# Mutating a minibinder against the chaperone NapD

The target is NapD from Cereibacter, a chaperone for periplasmic nitrate reductase. The site lies mainly on its β-strands, where an 86-residue minibinder meets it with strands and loops of its own. All structures and binding effects here are computed predictions, not measurements.

Target sequence: MREPEAHISSAILRVRPGEEAAVVRRVMAVPGCEVAAAGEGRLVVLIETESRGATGAALTELTLLEGVHSACMVYEQVEALKTLGEKA

Starting binder: GETVDFAGVKLPKDRQVVAVPSEKPNRSAFALMLPKRTLLLFAREYGGRRRYYLHVADASGRPVYAVSTSDPDAFAYAAMRALRSQ

Folding the sequences together gives this model.
Amino acid sequence: MREPEAHISSAILRVRPGEEAAVVRRVMAVPGCEVAAAGEGRLVVLIETESRGATGAALTELTLLEGVHSACMVYEQVEALKTLGEKA
Amino acid sequence: GETVDFAGVKLPKDRQVVAVPSEKPNRSAFALMLPKRTLLLFAREYGGRRRYYLHVADASGRPVYAVSTSDPDAFAYAAMRALRSQ
């Protein structure tokens, strides 16, 4: 029984100082990405996708964005999305 | 210093904290850029279970450790310990 999965990852981007807001908007256009924090030349980004391949593609896209000097993945975790029964 | 509560943990607001709007229920994320560490704290609901995540990176952005749990008390303990160790 291979069920859908969520791949949830974190990355830290180093960005041109002063351009954090512009890079936030660019990150928000990358599928599966959201910004948790921005400031002092850095963004903390969450990457949530359906596969390891999609995670890698998102990370690559982040490294290519205007204003991004580097992107370093911190951790990646995989969770099952099975929806049978809740254990409140 | 003001604080923000996340899963029972008081987080300092004077460290780059951005509330992340979410279209999914029970999603929130906070990142703290501390002198020795960057802490990312977030919650997601997968498979009907709410899970809490703590991702810890050093000052250079390299991974140090991570914690995930469905137990909010265990999460609060881990988060408070991470805050004390920077």

Mutations are always in the binder, and each candidate is built on the running best, initially the starting design.

## Alanine 29 to glycine, glutamate 45 to aspartate

With these mutations, the binder is predicted to bind worse. Ala29 only grazes target Ala36 and Leu46, glycine loses even that, and position 45 makes no lasting contact either way. Both positions lie in strands, so poorer strand-forming residues may be the cost.

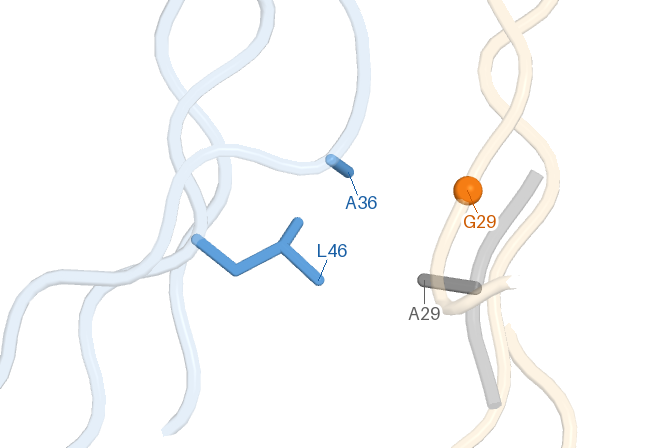
Alanine 29 to glycine near target Ala36 and Leu46, with the old side chain gray, the new orange and target residues blue. Dashes in these pictures mark polar contacts in a single prediction; the text follows the consensus of the predictions, so the two can differ.

## Glycine 61 to aspartate, alanine 66 to glutamine

This variant should bind more tightly, and becomes the running best. Gly61 hardly reaches the target, whereas Asp61 packs against target Ile12 and forms salt bridges with Arg14 and Arg42. Gln66 keeps alanine's contact with target Tyr75 and adds a hydrogen bond to Gln77. Either addition could explain the gain.

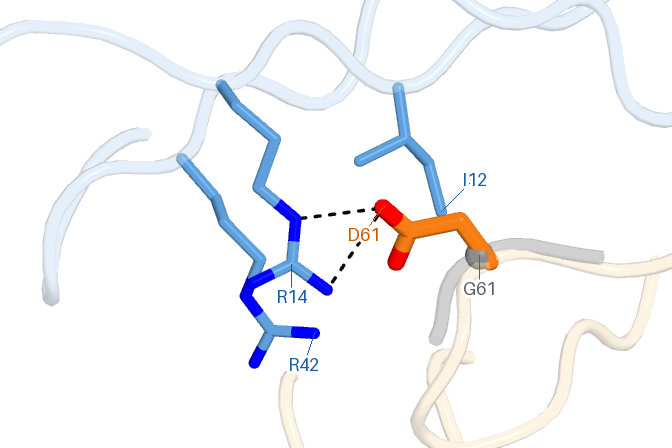
Glycine 61 to aspartate, with target Ile12, Arg14 and Arg42.

## Valine 20 to proline, phenylalanine 42 to alanine

In the model, this pair appears inconsequential for binding and is not kept. Pro20 gives up target Val35, and Ala42 loses target Ile8 while retaining Leu46. New backbone hydrogen bonds from binder Ala29 and Ala31 may compensate.

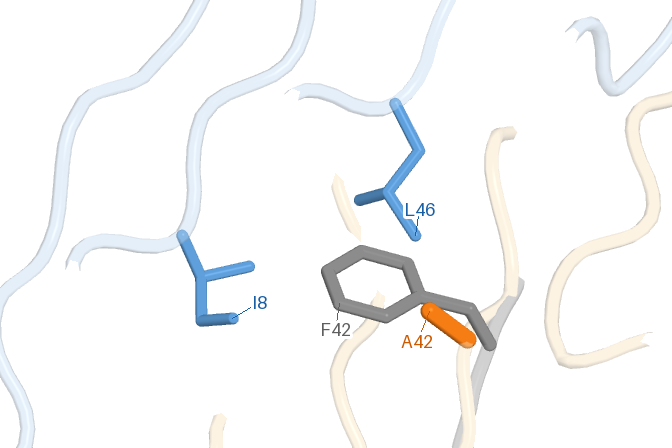
Phenylalanine 42 to alanine, with target Ile8 and Leu46.

## Histidine 55 to threonine, aspartate 61 to asparagine

After these mutations, the predicted hold is far looser than the running best's. No reliable pose emerges, so only the old contacts offer clues. His55 hydrogen-bonds to target Ser10 and Gln77, which shorter threonine might not span, and neutral asparagine cannot make Asp61's salt bridges.

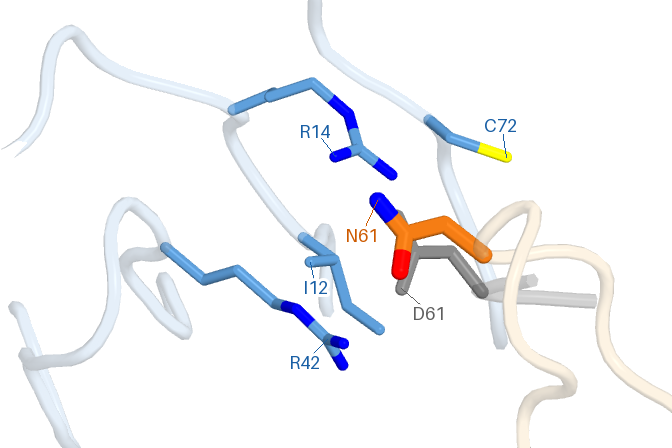
Aspartate 61 to asparagine, with target Ile12, Arg14, Arg42 and Cys72.

## Tyrosine 46 to methionine, histidine 55 to phenylalanine

As for this pair, the modelled binder ends up binding far worse. Met46 loses tyrosine's hydrogen bond to target Glu48 and its packing against Ala6. Phe55 still rests on target Ser10 and Tyr75 but cannot hydrogen-bond. Hydrophobic bulk seems a poor substitute for these polar groups.

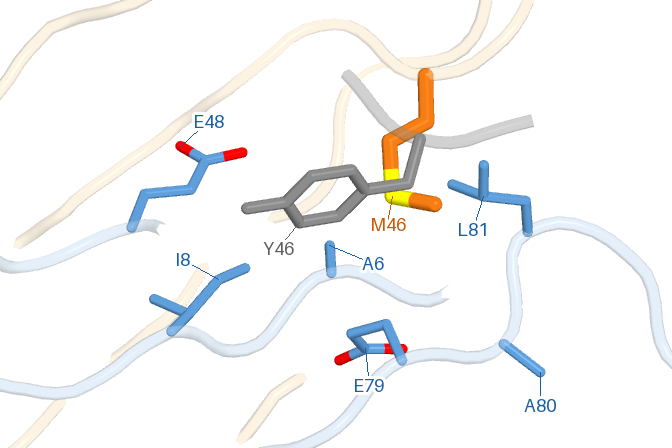
Tyrosine 46 to methionine, with target Ala6, Ile8, Glu48, Glu79, Ala80 and Leu81.

## Serine 22 to proline, arginine 44 to phenylalanine

This variant is expected to bind less tightly than the running best. Phe44 trades salt bridges with target Glu34 and Glu48 for packing against Ile8, Leu46 and Glu48, probably a bad exchange beside acidic residues. Pro22 loses only a faint contact with target Glu34.

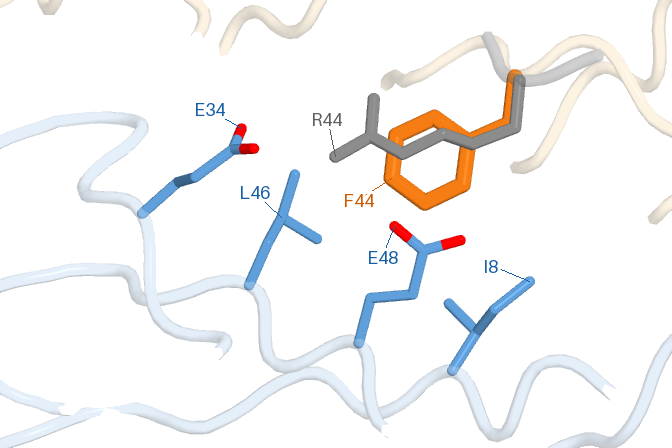
Arginine 44 to phenylalanine, with target Ile8, Glu34, Leu46 and Glu48.

## Arginine 51 to phenylalanine, proline 63 to glutamate

These mutations appear highly detrimental to predicted binding. Phe51 loses the salt bridge to target Glu79, and the binder shifts. Glu63 still packs against target Val74 and Tyr75, though it may leave its loop less rigid.

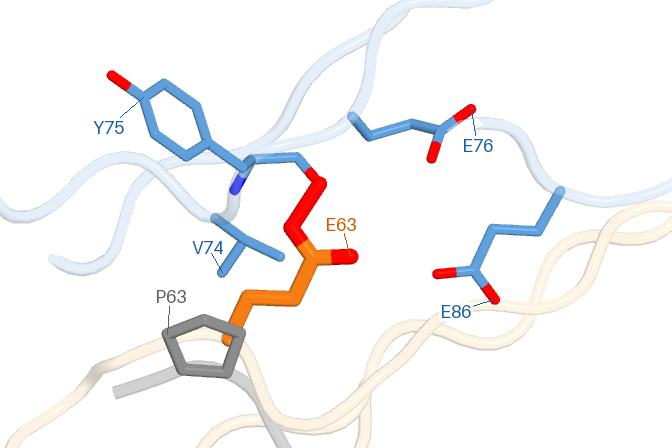
Proline 63 to glutamate, with target Val74, Tyr75, Glu76 and Glu86.

## Phenylalanine 42 to isoleucine, tyrosine 53 to valine

After this pair, the binder should hold on far more loosely. Ile42 loses target Ile8, while Val53 abandons target Gln77 and Glu79 for Tyr75 as the pose moves. Since the Ala42 candidate tolerates losing Ile8, the missing ring at 53 is the likelier cause.

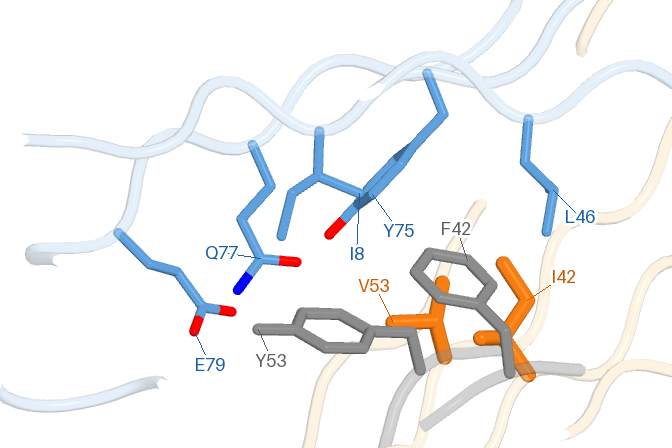
Tyrosine 53 to valine and phenylalanine 42 to isoleucine, with target Ile8, Leu46, Tyr75, Gln77 and Glu79.

## Proline 63 to alanine, glutamine 66 to phenylalanine

Here the binder ends up with worse predicted binding. Ala63 keeps target Val74 but no longer reaches Tyr75. Phe66 packs against that tyrosine but cannot hydrogen-bond to target Gln77. Either loss could contribute.

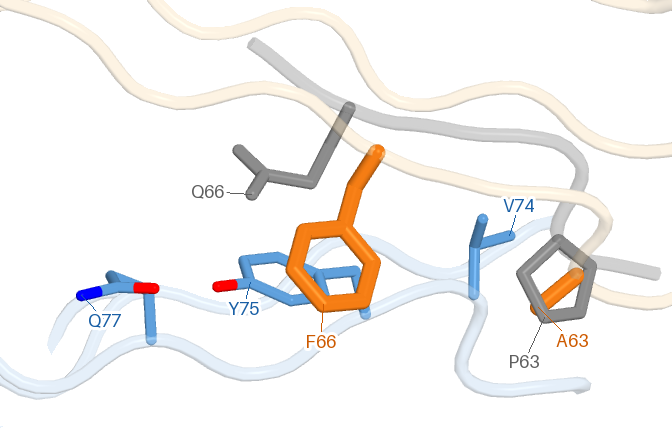
Glutamine 66 to phenylalanine and proline 63 to alanine, with target Val74, Tyr75 and Gln77.

## Valine 18 to arginine, valine 64 to glutamate

This variant should bind about as well as the running best, which stays. Arg18 exchanges packing on target Ala38 for a glancing contact with Ala36, and position 64 only brushes target Tyr75 either way. Neither new charge finds a partner.

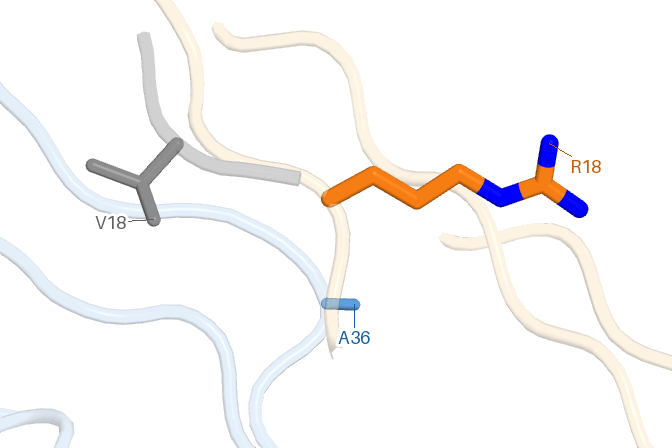
Valine 18 to arginine near target Ala36, with the old binder superposed on the new pose.

## Arginine 44 to phenylalanine, tyrosine 65 to threonine

In the prediction, this pair appears detrimental to binding. Thr65 preserves the backbone hydrogen bond to target Tyr75, while Phe44 touches target Ile8 and again forfeits the salt bridges. Its recurrence in a weaker candidate points to the arginine's charge.

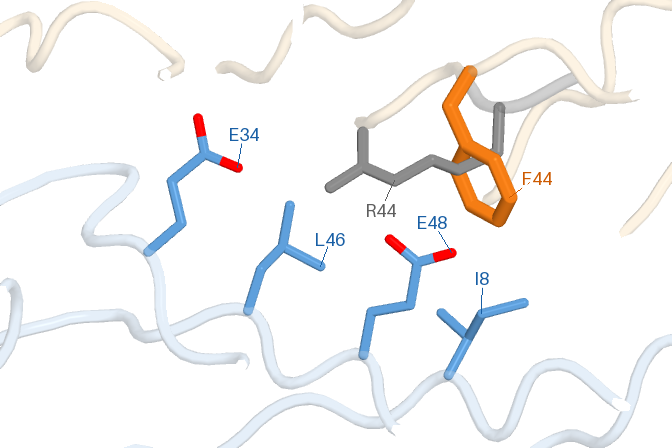
Arginine 44 to phenylalanine, with target Ile8, Glu34, Leu46 and Glu48.

## Glutamine 16 to arginine, glutamine 66 to alanine

After these mutations, the modelled hold is about as tight as before, and neither is kept. Arg16 loses glutamine's hydrogen bond to the backbone of target Ala36 and only skims Ala38 and Gly39. Ala66 loses the bond to target Gln77, which therefore seems dispensable here.

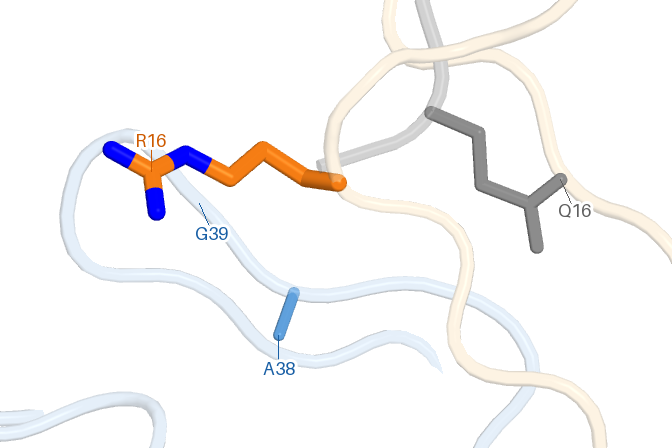
Glutamine 16 to arginine near target Ala38 and Gly39, with the old binder superposed on the new pose.

## Tyrosine 53 to phenylalanine, tyrosine 65 to phenylalanine

As for this pair, predicted binding ends up about the same, and the running best stays. Phe53 loses the hydrogen bond to target Glu79 but keeps packing against Gln77 and Glu79, and adds Ile8. Position 65 still bonds through its backbone. Neither hydroxyl looks essential.

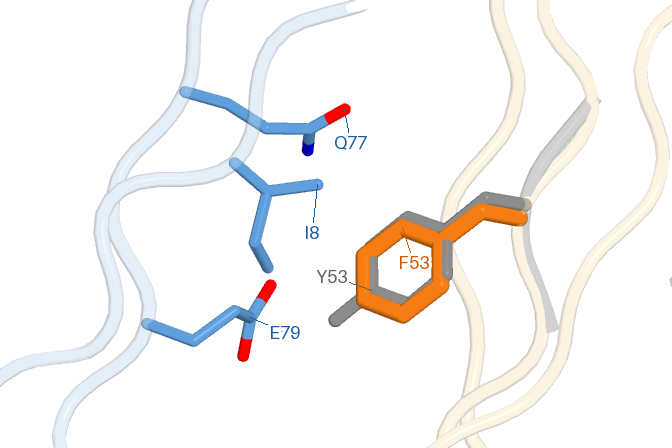
Tyrosine 53 to phenylalanine, with target Ile8, Gln77 and Glu79.

## Leucine 40 to lysine, glycine 47 to tryptophan

This variant should bind far less tightly, and it has no trustworthy pose. Leu40 packs against target Ser10 and Val44, where lysine might bury a charge. Gly47 makes a backbone hydrogen bond with target Leu84, and tryptophan could distort that binder loop.

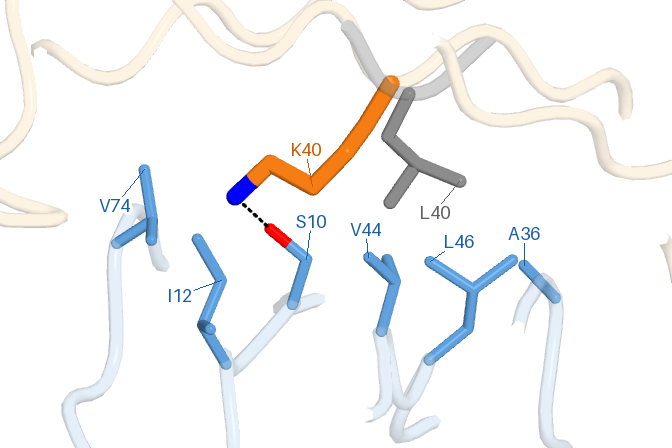
Leucine 40 to lysine, with target Ser10, Ile12, Ala36, Val44, Leu46 and Val74.

## Histidine 55 to glutamate, serine 60 to aspartate

These mutations appear detrimental to modelled binding. Glu55 keeps the hydrogen bonds to target Ser10 and Gln77 but stops packing against Ser10, so polarity alone may not suffice. Asp60 loses serine's faint contact with target Arg14 and gains no salt bridge.

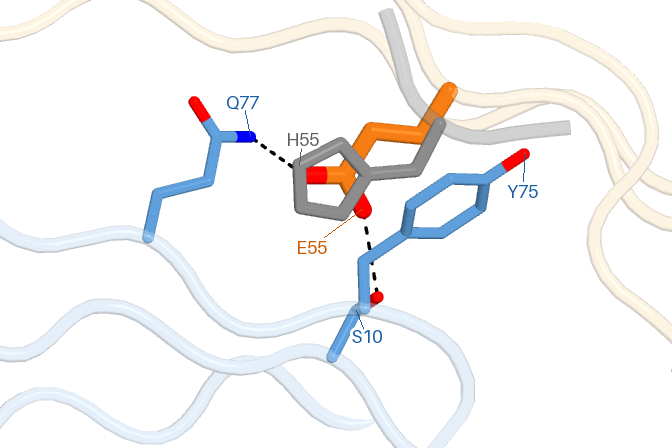
Histidine 55 to glutamate, with target Ser10, Tyr75 and Gln77.

## Alanine 31 to phenylalanine, histidine 55 to leucine

After this pair, the binder is expected to hold on far more loosely, and cannot be placed reliably. Ala31 sits against target Ala36 and Val44, perhaps leaving no room for a ring, and leucine cannot supply His55's hydrogen bonds.

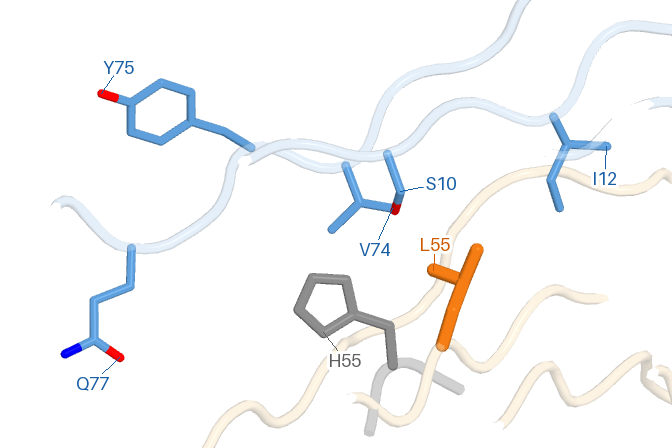
Histidine 55 to leucine, with target Ser10, Ile12, Val74, Tyr75 and Gln77.

## Glutamine 16 to arginine, tyrosine 53 to phenylalanine

With these mutations, the binder ends up with better predicted binding and becomes the running best. Arg16 now replaces glutamine's bond to target Ala36 with a salt bridge to Glu40. Phe53 keeps its packing without the hydroxyl, and binder Arg51 gains packing against target Glu79. Both mutations appear in earlier neutral candidates, so neither earns sole credit.

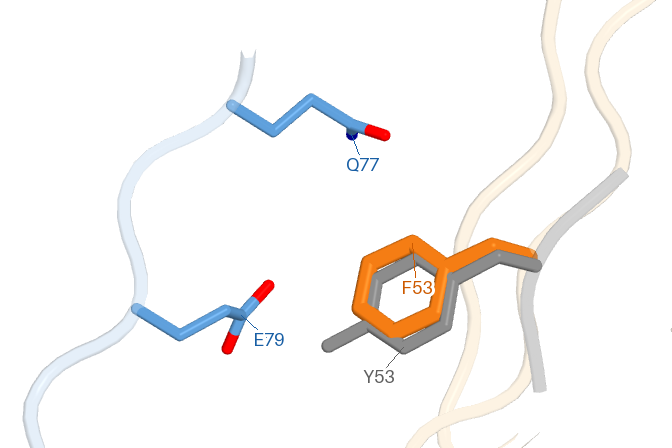
Tyrosine 53 to phenylalanine, with target Gln77 and Glu79.

## What NapD wants from a binder

The best design overall carries Arg16, Phe53, Asp61 and Gln66. It has a confidently modelled interface and is predicted to bind far better than the start.

Final binder: GETVDFAGVKLPKDRRVVAVPSEKPNRSAFALMLPKRTLLLFAREYGGRRRYFLHVADASDRPVYQVSTSDPDAFAYAAMRALRSQ

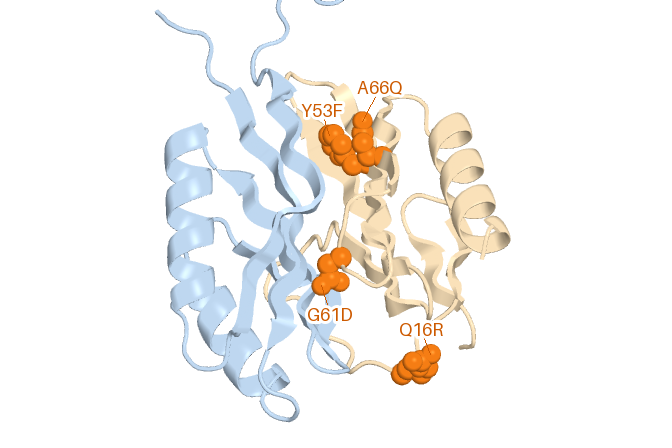
The final complex, with the target pale blue, the binder pale orange and side chains that differ from the start as orange spheres.

Because mutations come in pairs, individual assignments remain inferences. The predictions favor complementary charges: Asp61 against target Arg14 and Arg42, Arg44 against target Glu34 and Glu48, Arg51 against target Glu79, and possibly Arg16 against target Glu40.

They also favor histidine at binder position 55, which both packs and hydrogen-bonds among target Ser10, Tyr75 and Gln77. Every candidate replacing it fares worse, least severely with glutamate, which keeps the hydrogen bonds. Around it, the preferred binder residues are an aromatic at 53, tyrosine at 46, proline at 63, leucine at 40, and small residues at 31 and 47. Glutamine suits 66, although alanine seems tolerable.

The predictions argue against replacing salt bridges or His55 with hydrophobic bulk, crowding close contacts, or putting a charge against target Val44.